Q: The target is an ABM domain-containing protein from Actinomycetes, with this sequence: MKVMTEVSAIVEPGQEADLLDGFRRLLAEPRPDGLERTELLRGRDGAWRVQTLWRDQVALDQMRAAPEPPAAPRLFRQVGADPVLEVFRVEASTTDET

The starting minibinder is: GFEELFKEILEEIKKYAKDPGESYGPVIERLADDNPEFVKKMDRLARIVKEEKIDNKLASLLLANYKRYKKKRAEKGGGSSAENQ

Folding the sequences together gives this model.
């Protein structure tokens, strides 16, 4: 069963370019095992989110047990934001053929 | 066996985490400081993984975090005898 993490924060306008640059640097790094997709989303009024789809709960657990801090919360903290993380099970999807 | 102990340890870590995003390293540290029975479980896990040559990536990561914790506490314990090379 796939799992999605969502890390969200309000980011000050002056920090948005640094946030985007930081995310792009993360994309250039080797993909953690079991990470299926990740996206940086820009909302209204300074709202930003990183959504990451994980193959299963084990993949997410391995990321949480890694020696490095989780990348998405760290990204937001590096630009002075205060992120909130939520975890969701994917109960249904348009790609739900397996 | 390994599977039962491993699941028990992982569930304890998840329950003790402050939120669903907390890294397991800090959680293991707090659990080990607060709960001697957790320490016994981790020591037993380490023995089983070594003796049975368990190939489980998550267990290895949890044990790596635990080893760092033990090293930190030995050094903080003040009398860190130079384990000189």
């Amino acid at each position: 069963m796939k799992v999605m993490t969502e890390v969200s924060a309000i980011v000050e306008p002056g920090q948005e370019a640094d946030l985007l640059d930081g995310f792009r640097r993360l994309l250039a790094e080797p993909r953690p095992d079991g990470l299926e997709r990740t996206e940086l989303l820009r909302g209204r009024d300074g709202a930003w989110r990183v959504q990451t789809l994980w193959r299963d709960q084990v993949a997410l657990d391995q990321m949480r047990a890694a020696p490095e801090p989780p990348a998405a919360p760290r990204l937001f903290r590096q630009v002075g934001a205060d992120p909130v993380l939520e975890v969701f099970r994917v109960e249904a999807s348009t790609t739900d053929e397996t | 066996g390994f599977e039962e102990l491993f699941k028990e340890i992982l569930e304890e870590i998840k329950k003790y985490a402050k939120d669903p995003g907390e890294s397991y390293g800090p959680v293991i540290e707090r659990l080990a400081d607060d709960n001697p029975e957790f320490v016994k479980k981790m020591d037993r896990l380490a023995r089983i993984v070594k003796e049975e040559k368990i190939d489980n990536k998550l267990a290895s990561l949890l044990l790596a975090n635990y080893k760092r914790y033990k090293k930190k506490r030995a050094e903080k314990g003040g009398g860190s005898s130079a384990e000189n090379q």

A: Every structure and effect described here is a computed prediction, not a measurement.

Q: What happens on changing the binder's lysine 14 to arginine and serine 23 to tryptophan?

A: Lys14 forms a salt bridge with target Asp61, while Ser23, in a loop, only grazes the target. Together the swaps are predicted to strengthen binding, and both enter the parent sequence. Arg14 keeps the bridge. Trp23 lies along target Pro67 through Pro70 and hydrogen-bonds to the backbone of Ala66 and Glu68. Its broad ring plausibly suits those prolines, though this variant cannot separate the two swaps.

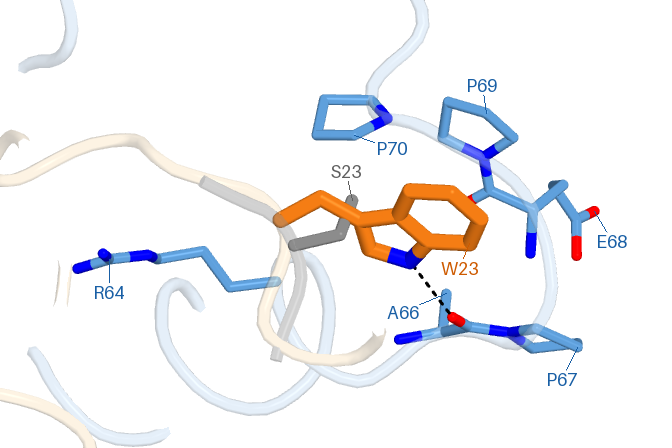
Serine 23 to tryptophan, with the old side chain gray, the new one orange, and target Arg64 and Ala66 through Pro70 blue. These views use one predicted model apiece and draw its polar contacts as dashes; the discussion ignores those that don't recur across predictions.

Q: And glycine 21 to methionine, with arginine 47 to lysine?

A: Gly21 in the loop hardly meets the target, and Arg47 in helix 3 has no lasting contact. Predicted binding strengthens, so both swaps are kept. Met21 settles against target Thr5, Val7, Pro73, Leu85 and Val87. Lys47 remains unengaged, so covering this largely nonpolar patch is the likelier cause.

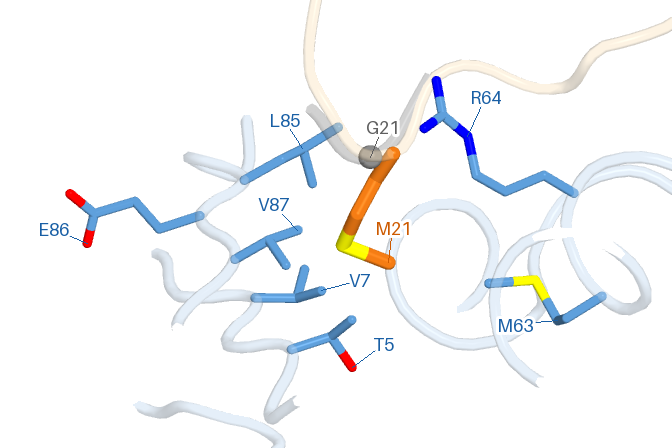
Glycine 21 to methionine, near target Thr5, Val7, Leu85 and Val87.

Q: What about tyrosine 24 to tryptophan?

A: Tyr24, in helix 2, rests on target Asp61, Arg64 and Ala65 and hydrogen-bonds to Asp61. The swap is predicted to weaken binding, so tyrosine stays. Tryptophan preserves the packing but loses the bond to Asp61, suggesting that the hydroxyl matters.

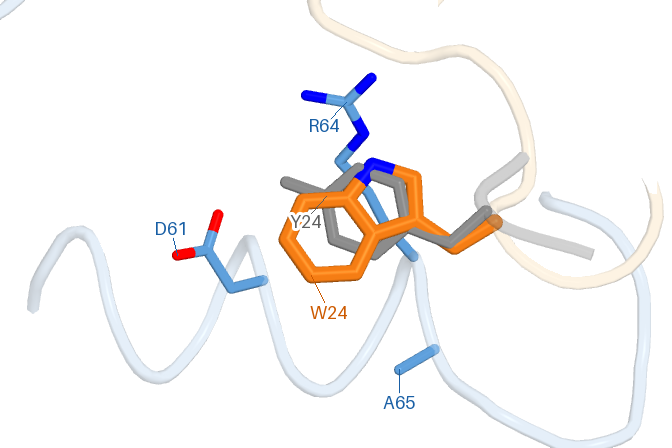
Tyrosine 24 to tryptophan, beside target Asp61, Arg64 and Ala65.

Q: How does asparagine 65 to leucine fare?

A: Asn65, in helix 4, hydrogen-bonds to the backbone of target Ala65. Leucine is predicted to strengthen binding and joins the parent sequence. It packs against that alanine, as binder Leu62 now does, and binder Arg68 bonds to the backbone of target Pro67. Nonpolar contact here may seat the helix better.

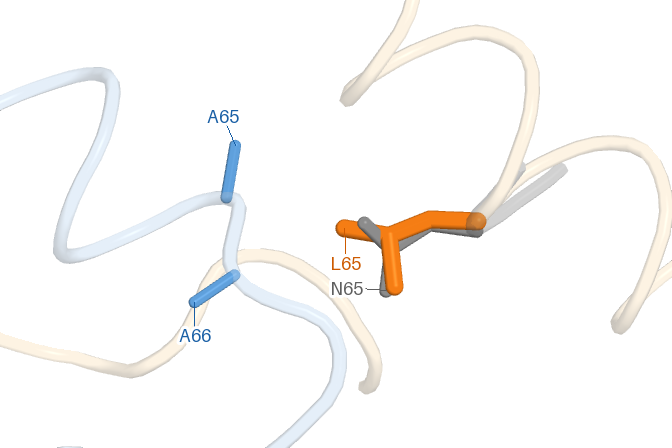
Asparagine 65 to leucine, with target Ala65 and Ala66.

Q: Suppose a variant takes tryptophan 23 to phenylalanine and leucine 58 to phenylalanine?

A: Trp23 covers the target's proline-rich loop, and Leu58 in helix 4 touches target Asp61 and Gln62. Binding is predicted to weaken greatly, and neither swap is kept. The binder cannot be placed reliably, so contacts offer no explanation.

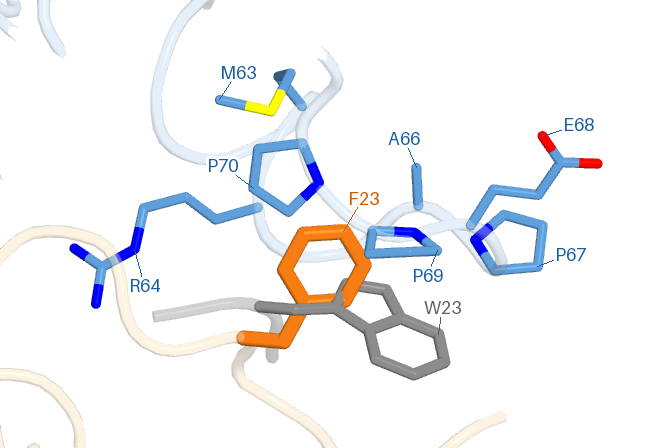
Tryptophan 23 to phenylalanine, by target Ala66 through Pro70.

Q: What of tryptophan 23 to tyrosine with leucine 65 to isoleucine?

A: The old residues sit on that target loop and target Ala65, respectively. This pair sharply weakens predicted binding and is dropped. Tyr23 touches target Arg64 instead of the loop. Ile65 still meets the alanine, but binder Leu62 and Arg68 lose their contacts. Uncovering the loop probably hurts, though either swap could contribute.

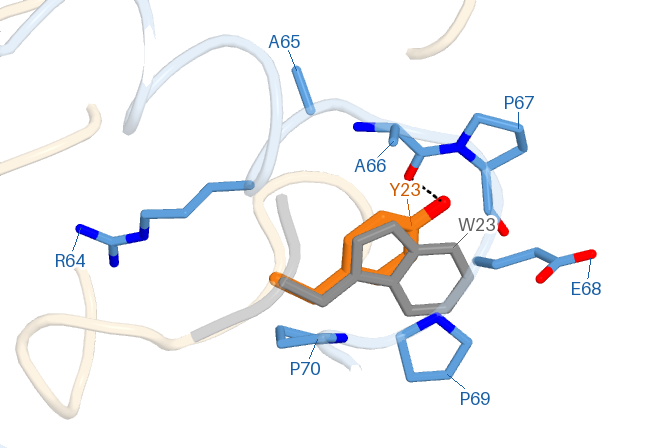
Tryptophan 23 to tyrosine, with target Arg64 through Pro70.

Q: In helix 4, how about leucine 61 to methionine and leucine 62 to arginine?

A: Both leucines touch target Ala65, and Leu61 also meets target Gln62. Much weaker binding is predicted, leaving the parent sequence unchanged. Met61 retains its partners, but Arg62 only skims the surface. Binder Lys57 loses its salt bridge to target Asp33 and its contact with Gln62, and binder Leu58 leaves target Asp61. The pair may unsettle the helix's fit.

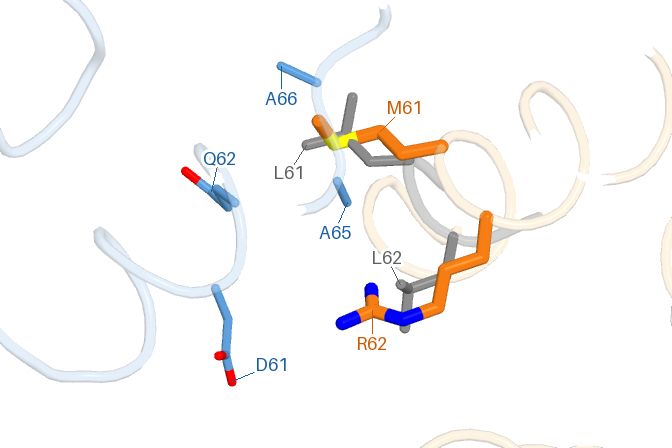
Leucine 61 to methionine and leucine 62 to arginine, near target Asp61, Gln62 and Ala65.

Q: And methionine 21 to glutamine plus tyrosine 24 to valine?

A: Met21 covers the nonpolar patch, while Tyr24 bonds to target Asp61. The variant is predicted to weaken binding substantially and is set aside. Gln21 gains hydrogen bonds to the backbone of target Glu6 and Glu86 but gives up Val7 and Pro73. Val24 no longer reaches Asp61, and binder Asp19 and Leu62 lose contacts too. The new bonds apparently cannot repay these losses.

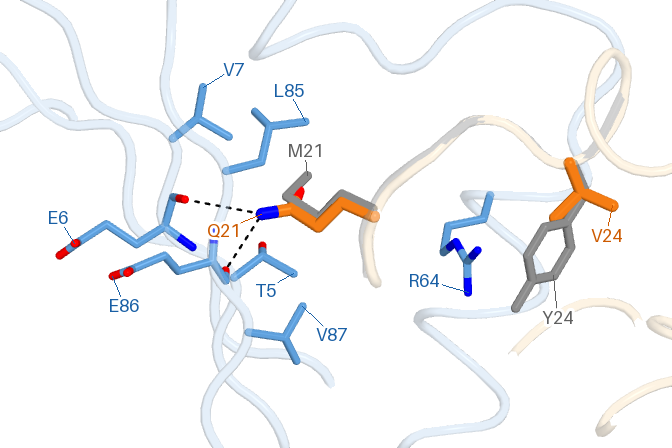
Methionine 21 to glutamine and tyrosine 24 to valine, with target Thr5 through Val7, Arg64 and Leu85 through Val87.

Q: What does leucine 65 to tyrosine do?

A: Leu65 leans on target Ala65. Tyrosine weakens predicted binding, so leucine remains. Tyr65 keeps that contact and adds a bond to the backbone of target Ala66, but binder Lys57 and Leu61 leave target Gln62, and the bridge to Asp33 disappears. Accommodating the ring may shift the helix.

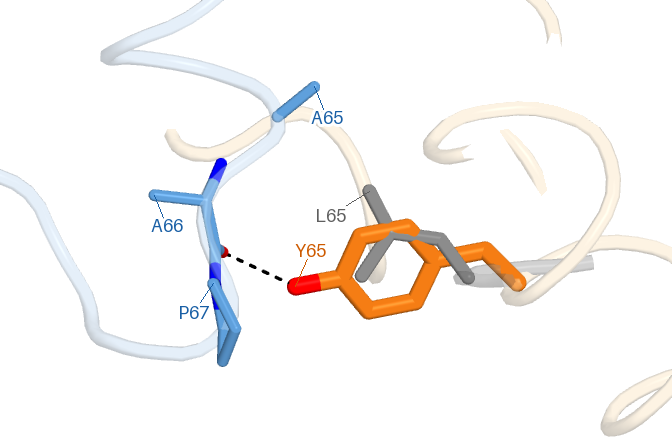
Leucine 65 to tyrosine, beside target Ala65, Ala66 and Pro67.

Q: How about methionine 21 to valine with leucine 58 to lysine?

A: Met21 lies on the nonpolar patch, and Leu58 against target Asp61 and Gln62. Binding is expected to weaken severely, so both swaps are discarded. No dependable arrangement emerges, which leaves the cause open.

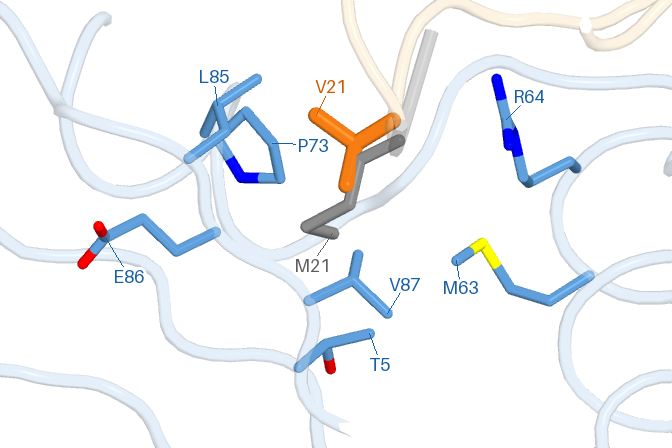
Methionine 21 to valine, overlaid on the parent's pose near target Thr5, Pro73, Leu85 and Val87.

Q: And proline 20 to leucine?

A: Pro20 touches target Val87, and its backbone hydrogen-bonds to target Arg64. This swap is predicted to weaken binding greatly, and proline stays. The variant's placement is uncertain, but proline's rigid ring may help shape the binder's loop.

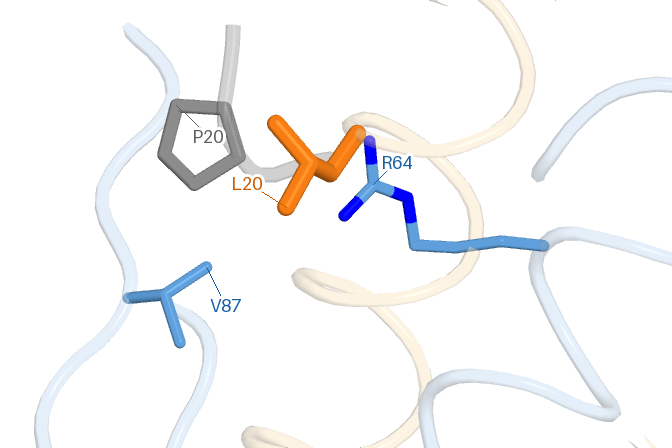
Proline 20 to leucine, overlaid on the parent's pose by target Arg64 and Val87.

Q: What follows from changing tryptophan 23 to serine?

A: Trp23 spans target Pro67 through Pro70 and bonds to the backbone of Ala66. Restoring serine is predicted to weaken binding, so tryptophan is retained. Serine only brushes the loop, and the contacts of binder Leu62 and Arg68 vanish. This isolates tryptophan's contribution, which may include steadying helix 4 on the target.

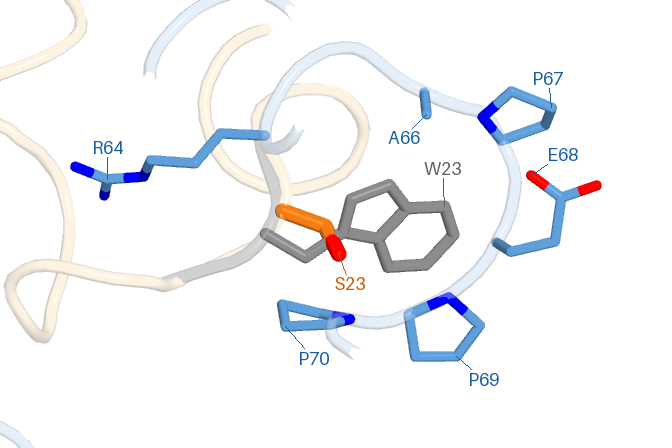
Tryptophan 23 to serine, with target Arg64 and Ala66 through Pro70.

Q: And tryptophan 23 to threonine?

A: Replacing the same loop-covering ring this way weakens predicted binding greatly, and the parent sequence stands. Thr23 packs against target Pro70 alone, and binder Leu62 and Arg68 again disengage. Lost coverage probably matters, but the contacts do not explain why threonine fares worse than serine.

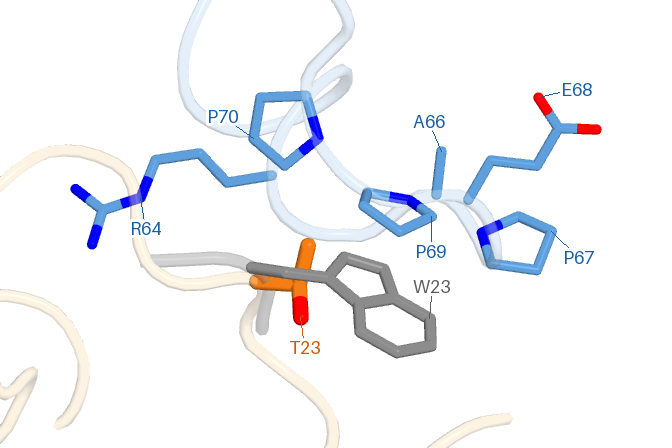
Tryptophan 23 to threonine, near target Arg64 and Ala66 through Pro70.

Q: What about tryptophan 23 to asparagine with tyrosine 24 to aspartate?

A: Between them, these rings cover the target's loop and its Asp61, Arg64 and Ala65. The prediction is far weaker binding, and neither swap survives. Without a trustworthy pose, lost ring packing and repulsion from target Asp61 are only possibilities.

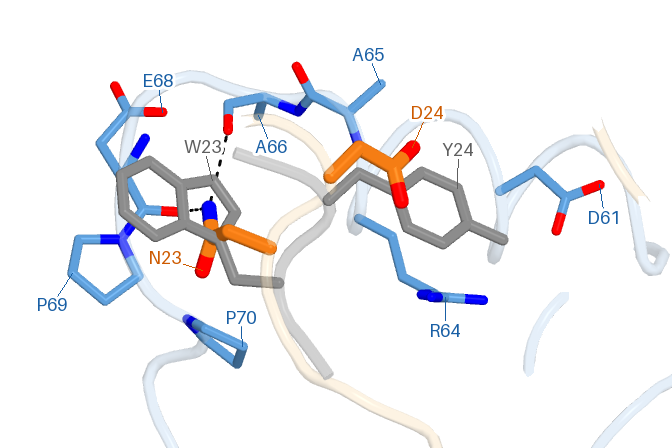
Tryptophan 23 to asparagine and tyrosine 24 to aspartate, by target Asp61, Arg64, Ala65 and Glu68 through Pro70.

Q: How do glutamate 22 to aspartate and leucine 62 to glutamine fare?

A: Glu22 bonds through its backbone to target Arg64, and Leu62 contacts target Ala65. Modelled binding weakens sharply, so both originals stay. Asp22 keeps the bond, whereas the new glutamine scarcely reaches the alanine. Lost nonpolar packing is a plausible cause, though neither swap is isolated.

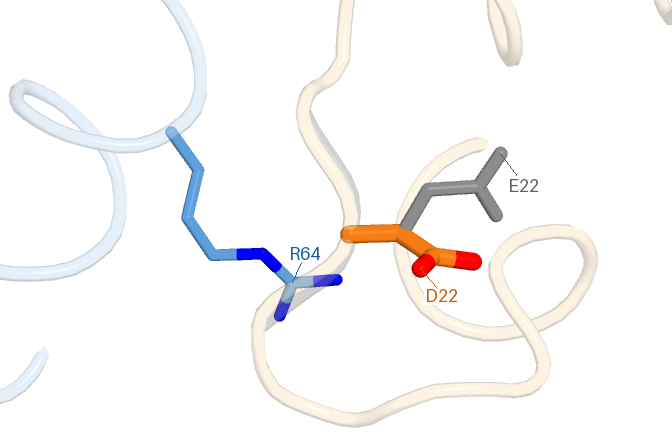
Glutamate 22 to aspartate, beside target Arg64.

Q: And leucine 10 to glutamate with leucine 65 to tyrosine?

A: Leu10, in helix 1, makes glancing contact with target Asp61, while Leu65 rests on target Ala65. The pair is predicted to weaken binding greatly and is not adopted. No reliable pose results. Tyrosine alone costs less, so glutamate seems to add harm, perhaps by disturbing the binder's fold or repelling Asp61.

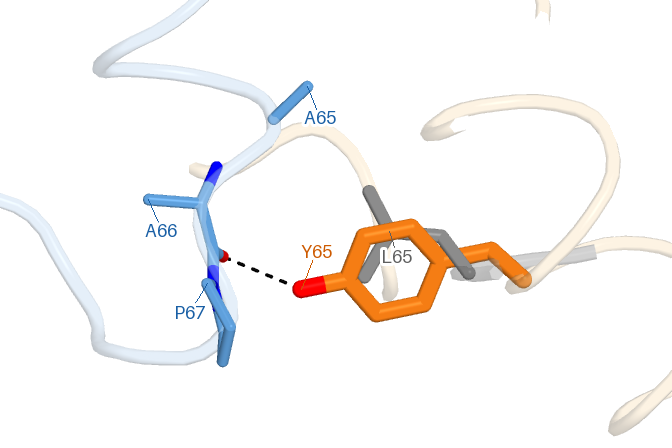
Leucine 65 to tyrosine, with target Ala65 through Pro67.

Q: Which design comes out best overall?

A: The one carrying Arg14, Met21, Trp23, Lys47 and Leu65, which is predicted to bind far more strongly than the start, with a confidently modelled interface: GFEELFKEILEEIRKYAKDPMEWYGPVIERLADDNPEFVKKMDRLAKIVKEEKIDNKLASLLLALYKRYKKKRAEKGGGSSAENQ

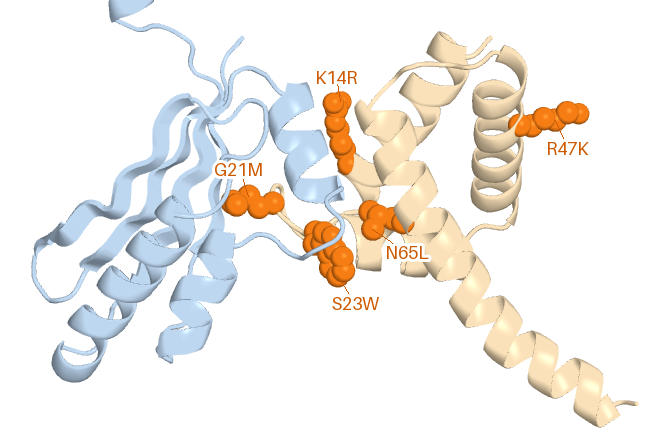
The final complex, with the target pale blue, the binder pale orange and side chains that differ from the start as orange spheres.

Q: What does this target want from a binder?

A: The predictions favor a binder loop that holds target Arg64 through the backbone of residues 19, 20 and 22, with proline at 20. They favor a long nonpolar side chain at 21 for the patch around target Val7 and Leu85, and tryptophan at 23 for the proline-rich loop. Target Asp61 pairs with a positive charge at binder position 14 and tyrosine's hydroxyl at 24. In helix 4, leucines at 58, 61, 62 and 65 cover the target's helix around Gln62 and Ala65, flanked by polar links from binder Lys57 and Arg68.

The predictions disfavor shrinking Trp23, replacing Pro20 or Tyr24, and putting tyrosine at 65. Paired swaps also argue, less directly, against polar residues at 21 and 62. An extra hydrogen bond is not expected to help here when it costs existing packing.